Substitutions in a minibinder against a DUF2187 protein

The target is a DUF2187 domain-containing protein from Limosilactobacillus.

Target sequence: MADFEIGDVVGCKKFGPMDHDFQGVVEKVYNNSIMVSINDFDPADKSGVNELNGRAVIRQSEAKMIKAVPREEKDDDDADEKKTAKKKPAKSRKKVTKKADKKK

Starting design, an 84-residue minibinder: PPLADRRRMRMLLMILRAYYSIARGNNPEDQREIAKFLAMEMRKALYVISPYYPEVKFKLRGLTLVEAKRYIRTLERVLVDMNN

The site on the target includes a largely hydrophobic surface formed by Phe15, Pro17, Tyr30, Met35, Leu52, Val57 and Ile58. Its polar features include a loop carrying Asn31 and Asn32, the adjoining Ser33, and the charged Glu51 and Arg59. The binder meets it with its first two helices and the loop between them.

All structures and binding changes here come from a computer model's predictions, and none has been measured. Each mutant is made from, and compared with, the best design so far, called the template.

1. Should Glu55 to Tyr be avoided? Prediction: No, it boosts binding greatly. Neither side chain at this binder loop position keeps a steady contact with the target. Elsewhere, the binder's Lys44 gains a salt bridge to target Glu51, although binder Glu41 also comes near that like charge, and binder Asn26 and Asn27 give up some contact. The benefit appears indirect, and the contacts do not fully explain it. This mutant becomes the template.

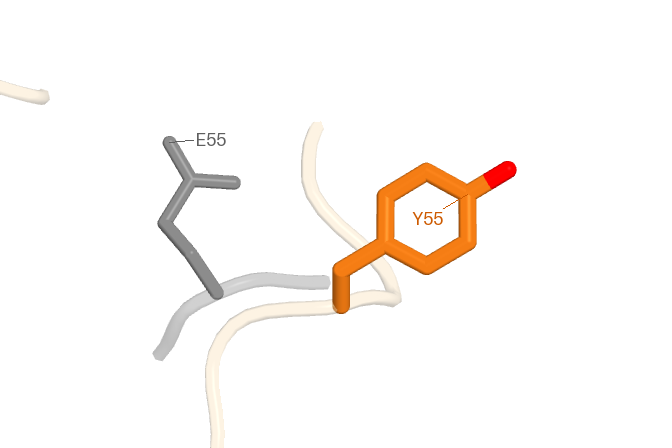
Glu55 to Tyr, with the old binder laid onto the new pose, the old side chain gray and the new one orange; target residues, blue in close-ups, are too distant to be drawn here. Each close-up shows one of several predicted models, with close polar atoms joined by dashes; the text goes by what most predictions agree on, which may be fewer bonds.

2. Does Tyr19 to Leu reduce the binder's affinity for the target? Prediction: No, it leaves it about as is. In the first helix, tyrosine rests against target Phe15 and Val57 and hydrogen bonds to the Val57 backbone. Leucine keeps only the Val57 packing, while binder Asn27 gains contact with target Asn31. A smaller hydrophobic side chain seems sufficient, but the template keeps Tyr19.

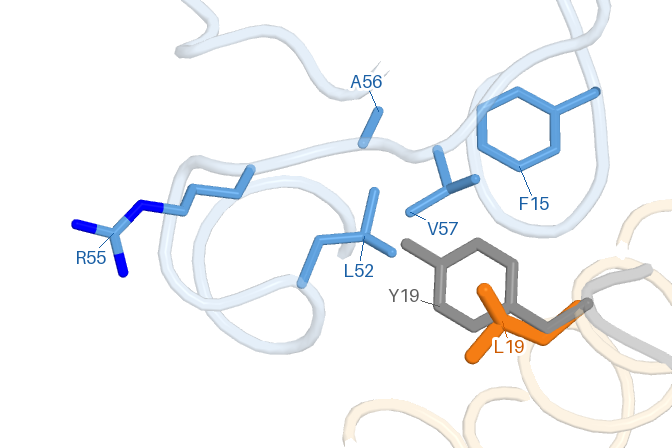
Tyr19 to Leu, with target Phe15, Leu52 and Val57.

3. What is the expected binding outcome of Asn26 to Ile? Prediction: Probably much diminished binding. From the binder's loop, asparagine hydrogen bonds to the backbone of target Asn31 and Asn32, and to Ser33. Isoleucine merely leans on Asn31, and binder Asp30 also loses its bond to that residue. A hydrocarbon side chain cannot make these hydrogen bonds, which likely explains the loss.

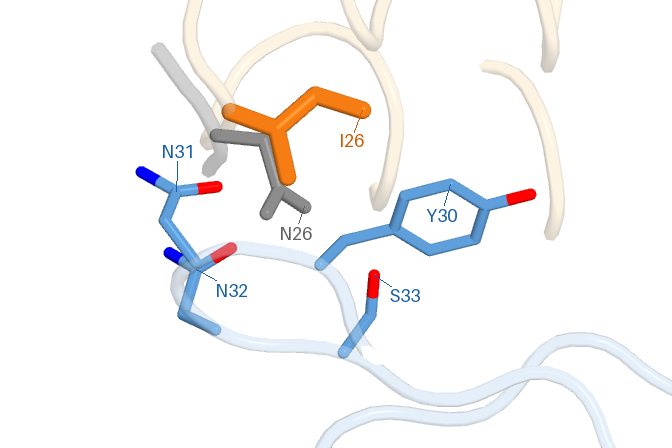
Asn26 to Ile, with target Tyr30, Asn31, Asn32 and Ser33.

4. What happens to binding if we go with Lys44 to His? Prediction: Nothing really; it is roughly unchanged. Lysine reaches from the second helix to form a salt bridge with target Glu51 and hydrogen bonds with its backbone and with Asn53. The shorter, mostly uncharged histidine hardly reaches either residue. Those bonds may be worth little, or new contacts, such as binder Ile22 against target Phe15, may compensate. Lys44 stays.

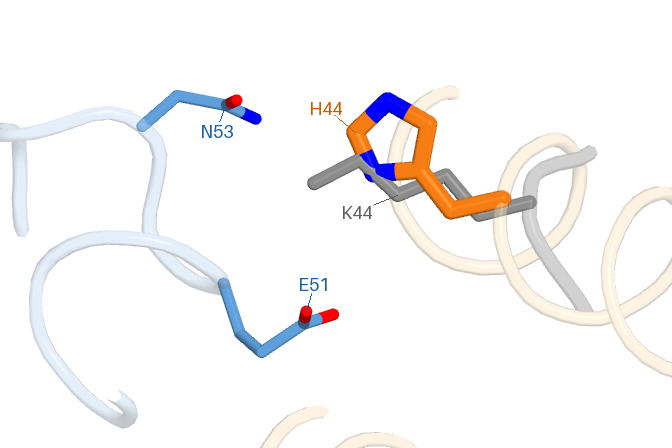
Lys44 to His, with target Glu51 and Asn53.

5. Should Leu12 to Arg be avoided? Prediction: Yes, binding drops. Leucine, in the first helix, lies against target Glu51. Arginine keeps that contact and adds a salt bridge and a hydrogen bond to its backbone. However, binder Arg8 loses its packing with Glu51, and binder Met11 loses target Ser47 and Gly48. The new charge pair apparently does not repay the disturbance to its neighbors.

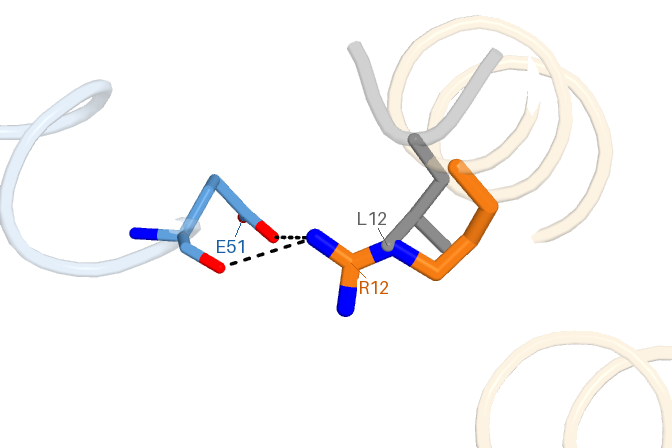
Leu12 to Arg, with target Glu51.

6. Does Ile34 to Trp reduce the binder's affinity? Prediction: Yes, it reduces it sharply. Isoleucine in the second helix fits against target Tyr30 and Val57. The mutant cannot be placed reliably on the target, so its contacts are unknown. The bulky indole ring plausibly needs more room than this spot offers.

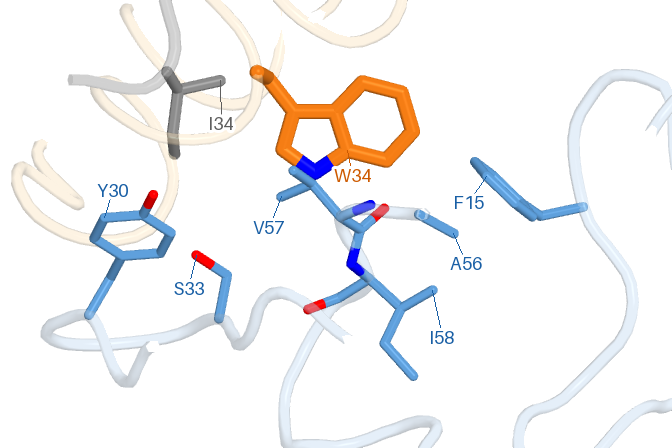
Ile34 to Trp, laid onto the template's pose, with target Phe15, Tyr30, Ser33 and Val57.

7. What is the expected binding outcome of Ala18 to Asn? Prediction: Probably unchanged binding. Both side chains touch target Phe15 from the first helix, so there seems to be room for a somewhat larger, polar residue. Added contacts elsewhere, with target Asn31 and Asn53, bring no clear benefit, and the template keeps alanine.

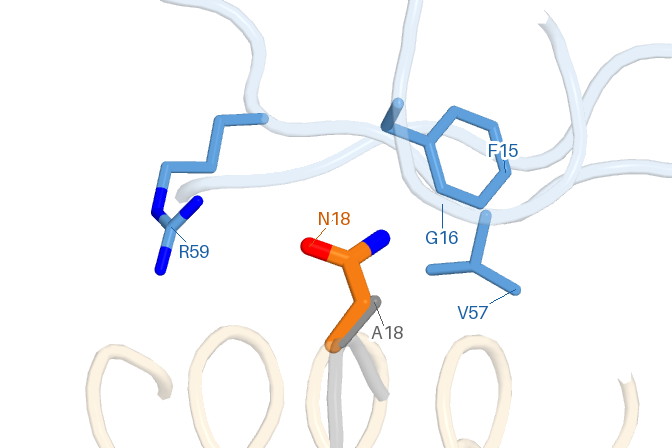
Ala18 to Asn, with target Phe15, Gly16, Val57 and Arg59.

8. What happens to binding with Asp30 to Ile? Prediction: It gets much weaker. Aspartate, early in the second helix, sits against target Tyr30 and hydrogen bonds to the Asn31 backbone. Isoleucine preserves the packing but not the bond, and binder Asn26 loses its hold on target Asn32. This suggests that aspartate helps seat the binder's loop against the target's.

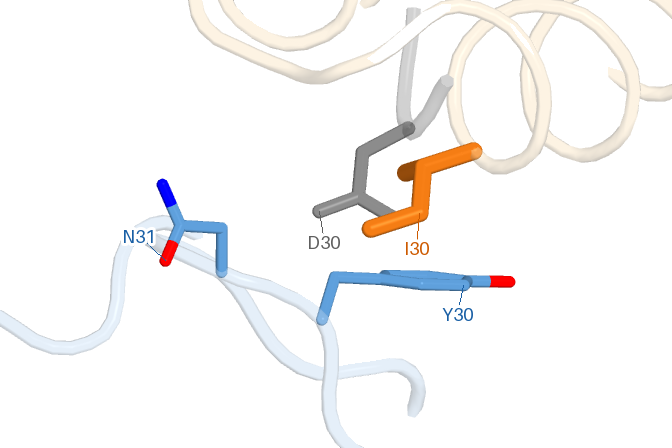
Asp30 to Ile, with target Tyr30 and Asn31.

9. Should Asp30 to Pro be avoided? Prediction: Yes, binding drops steeply. No dependable bound arrangement emerges, so there are no new contacts to inspect. Proline lacks the carboxylate that can accept a hydrogen bond from the backbone of target Asn31, a likely cause shared with isoleucine. Its ring may also constrain the binder's backbone.

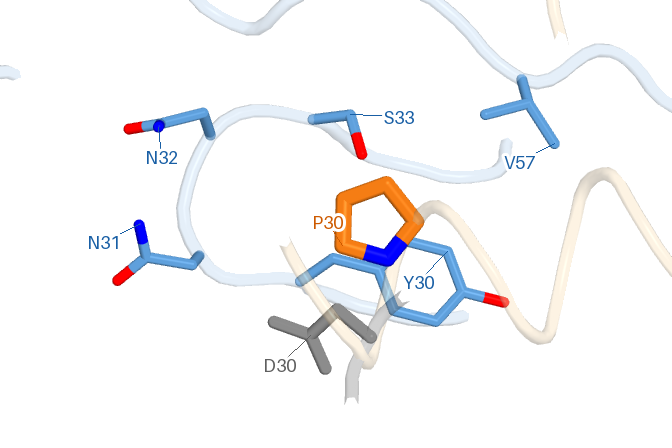
Asp30 to Pro, laid onto the template's pose, with target Tyr30, Asn31, Asn32 and Ser33.

10. Does Tyr19 to Asp reduce affinity for the target? Prediction: Yes, it reduces it. Aspartate only grazes target Val57, giving up tyrosine's packing with Phe15 and Val57 and its backbone hydrogen bond. Since leucine also lacks that bond and is tolerated, the likelier problem is a short, charged side chain where Val57 needs hydrophobic cover.

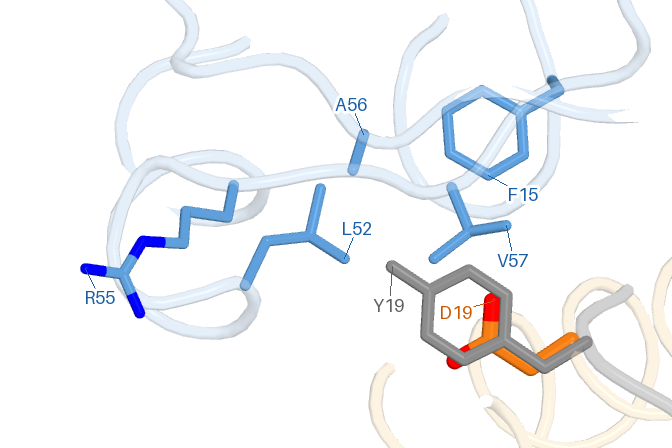
Tyr19 to Asp, with target Phe15, Leu52 and Val57.

11. What is the expected binding outcome of Glu41 to Asp? Prediction: Probably about the same binding. Glutamate in the second helix holds a negative charge close to target Glu51. The shorter aspartate scarcely touches that residue but carries the same charge, so some repulsion may persist. The substitution is not carried forward.

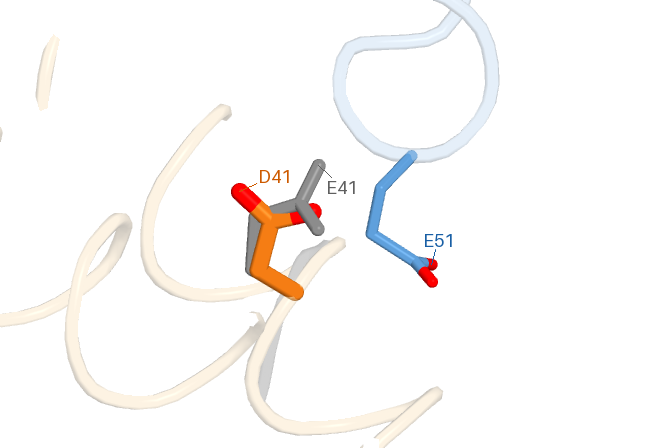
Glu41 to Asp, with target Glu51.

12. What happens to binding if we go with Asn26 to Asp? Prediction: It becomes far weaker. Aspartate keeps the bond to the backbone of target Asn31 but loses Asn32 and Ser33. Binder Tyr19 also loses its hydrogen bond, and binder Lys44 its salt bridge. Aspartate has nearly asparagine's shape, but its charged side chain only accepts hydrogen bonds, so the amide's ability to donate as well probably matters.

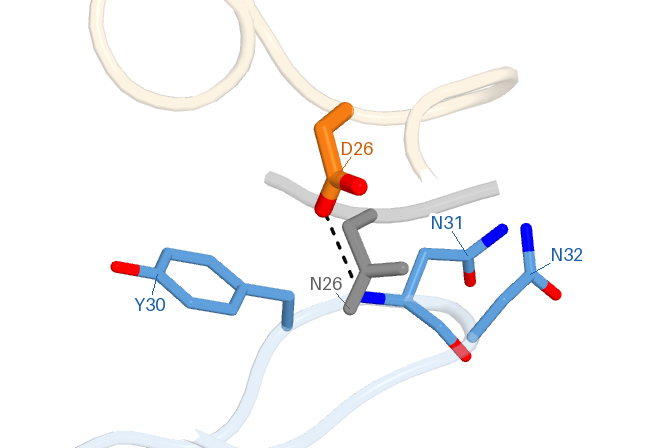
Asn26 to Asp, with the old binder laid onto the new pose, beside target Tyr30, Asn31 and Asn32.

13. Should Glu33 to Phe be avoided? Prediction: Yes, binding falls a long way. In the template, this second-helix glutamate lies against target Tyr30, whereas the mutant's position on the target is uncertain. A rigid aromatic ring may fit poorly where a flexible polar chain sits, though the old contact alone does not explain so large a loss.

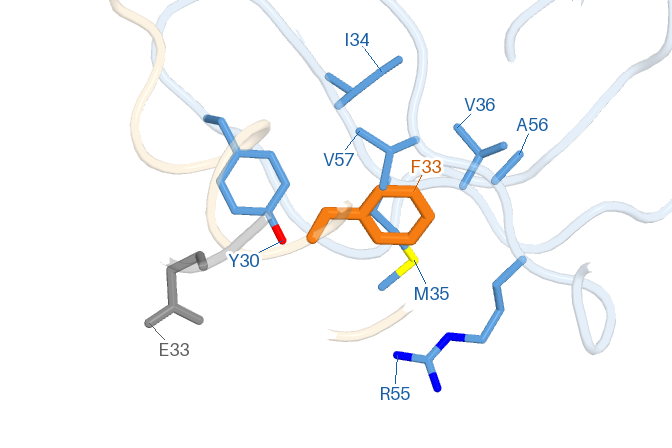
Glu33 to Phe, laid onto the template's pose, with target Tyr30, Met35, Arg55 and Val57.

14. Does Ile22 to Leu reduce the binder's affinity? Prediction: Yes, it lowers it. Both isomers press against target Val57, Ile58 and Arg59 from the first helix, but with leucine, binder Asn26 no longer packs against target Asn32. Moving the side chain's branch point may alter the fit enough to unsettle the nearby loop.

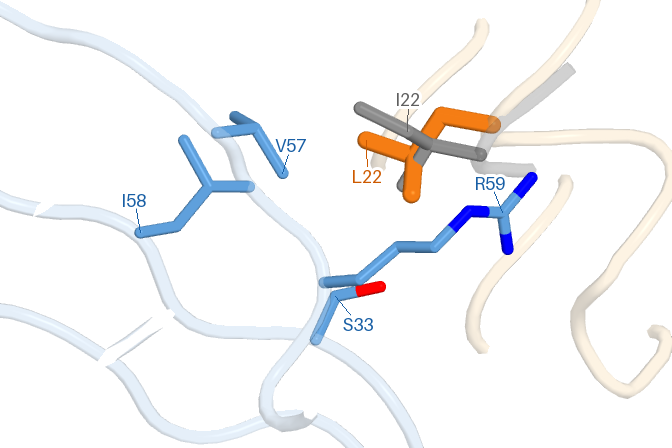
Ile22 to Leu, with target Ser33, Val57, Ile58 and Arg59.

15. What is the expected binding outcome of Ser21 to Tyr? Prediction: Probably greatly diminished binding. Serine in the first helix hydrogen bonds to target Arg59. Tyrosine only brushes it, and the salt bridge from binder Lys44 to target Glu51 also disappears. Both side chains have a hydroxyl, but tyrosine presumably holds it too far out to make the same bond.

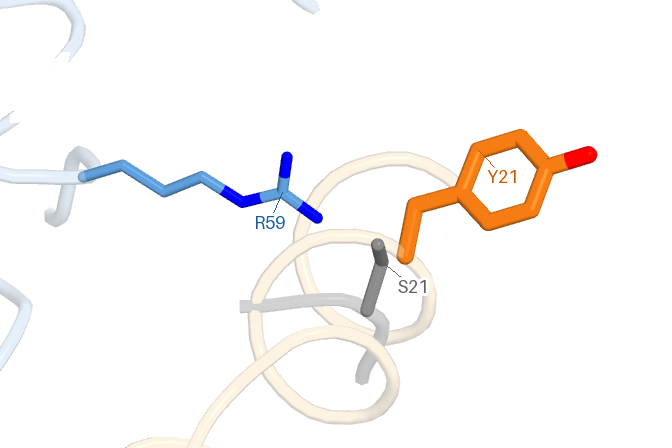
Ser21 to Tyr, with target Arg59.

16. What happens to binding with Asp30 to Ala? Prediction: It weakens severely. The model finds no trustworthy placement for this mutant. Alanine is small and well suited to helices, so bulk or backbone strain cannot readily account for all the losses at this position. Their common feature is the missing carboxylate, and with it, presumably, the bond to target Asn31.

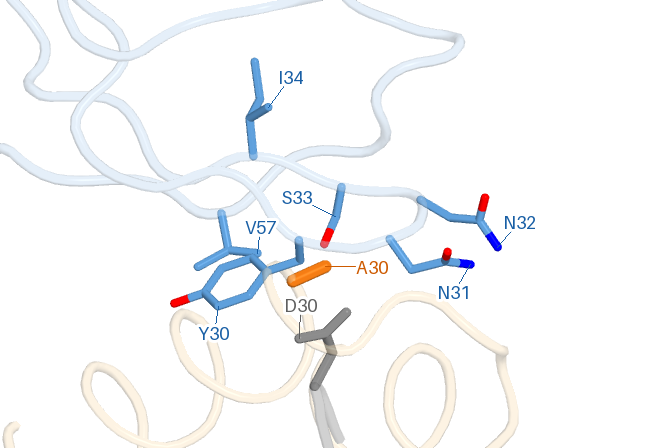
Asp30 to Ala, laid onto the template's pose, with target Tyr30, Asn31, Asn32 and Ser33.

17. Should Pro2 to Ser be avoided? Prediction: Not necessarily; it is neutral. This position lies in a loop at the binder's N terminus, where neither residue makes lasting contact with the target. Binder Met14 loses its packing with target Pro17 at no evident cost. The template keeps proline.

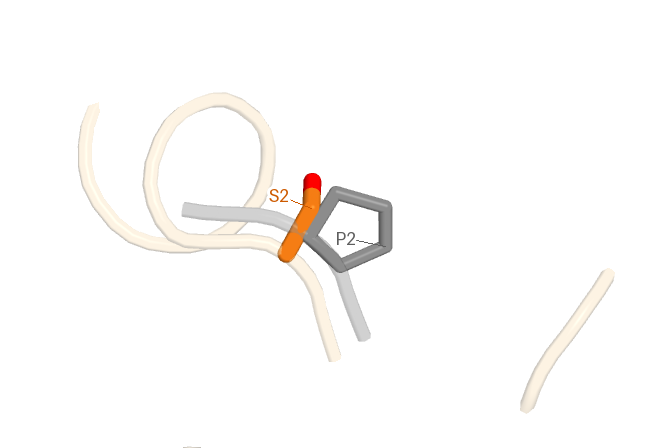
Pro2 to Ser, with no target residue near enough to be drawn.

18. Does Glu41 to Ile reduce the binder's affinity for the target? Prediction: No, it raises it. Isoleucine hardly touches target Glu51, but it removes the like charge beside it. Aspartate retains that charge and brings no gain, so relief of repulsion is a reasonable explanation. Binder Tyr19 also gains packing with target Leu52, and the binder loop's hydrogen bonds rearrange. This mutant becomes the template.

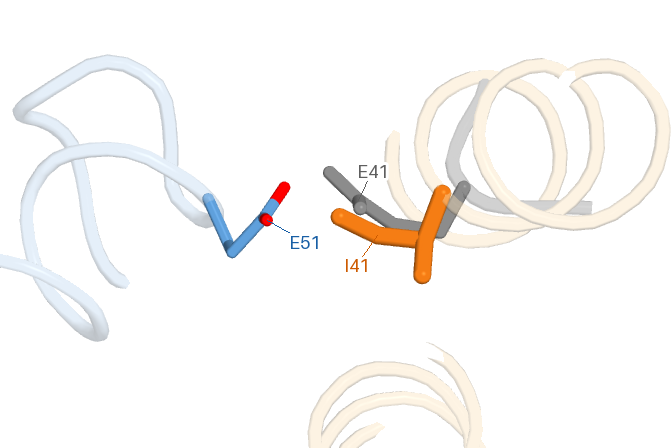
Glu41 to Ile, with target Glu51.

The best design overall carries Glu55 to Tyr and Glu41 to Ile. It is predicted to bind far better than the starting design, and its interface is modelled with confidence.

Final sequence: PPLADRRRMRMLLMILRAYYSIARGNNPEDQREIAKFLAMIMRKALYVISPYYPYVKFKLRGLTLVEAKRYIRTLERVLVDMNN

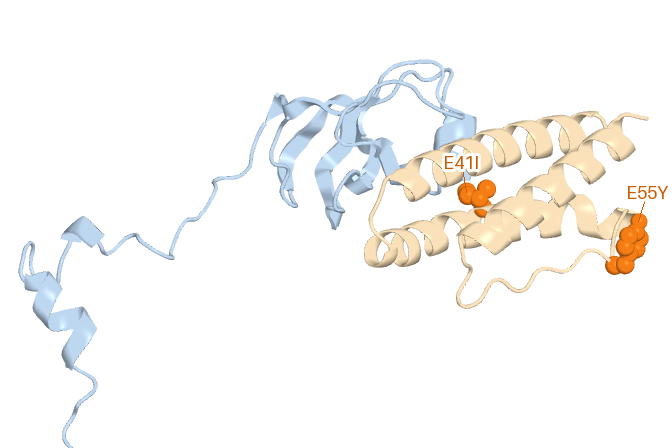
The final complex, with the target pale blue, the binder pale orange, and the substituted side chains, Ile41 and Tyr55, as orange spheres.

What does this target want from a binder? The predictions favor closely matched polar partners for its Asn31 to Ser33 stretch: an amide at binder position 26 that both donates and accepts hydrogen bonds, and an aspartate at 30 for the Asn31 backbone. They also favor the small hydroxyl of binder Ser21 facing target Arg59.

Around target Val57, they favor hydrophobic side chains of a particular shape, with isoleucine at binder positions 22 and 34 and tyrosine or leucine at 19. Near target Glu51, uncharged Ile41 in the binder does better than an acid, while the salt bridge from Lys44 appears dispensable. Tyrosine is strongly preferred to glutamate at binder position 55, although it makes no steady contact.

The predictions argue against replacing binder Asn26 or Asp30, putting large aromatic rings at 21, 33 or 34, or introducing aspartate at 19, leucine at 22 or arginine at 12. In these models, neither a near-identical side chain nor an extra salt bridge is a safe choice when it disturbs the contacts around it.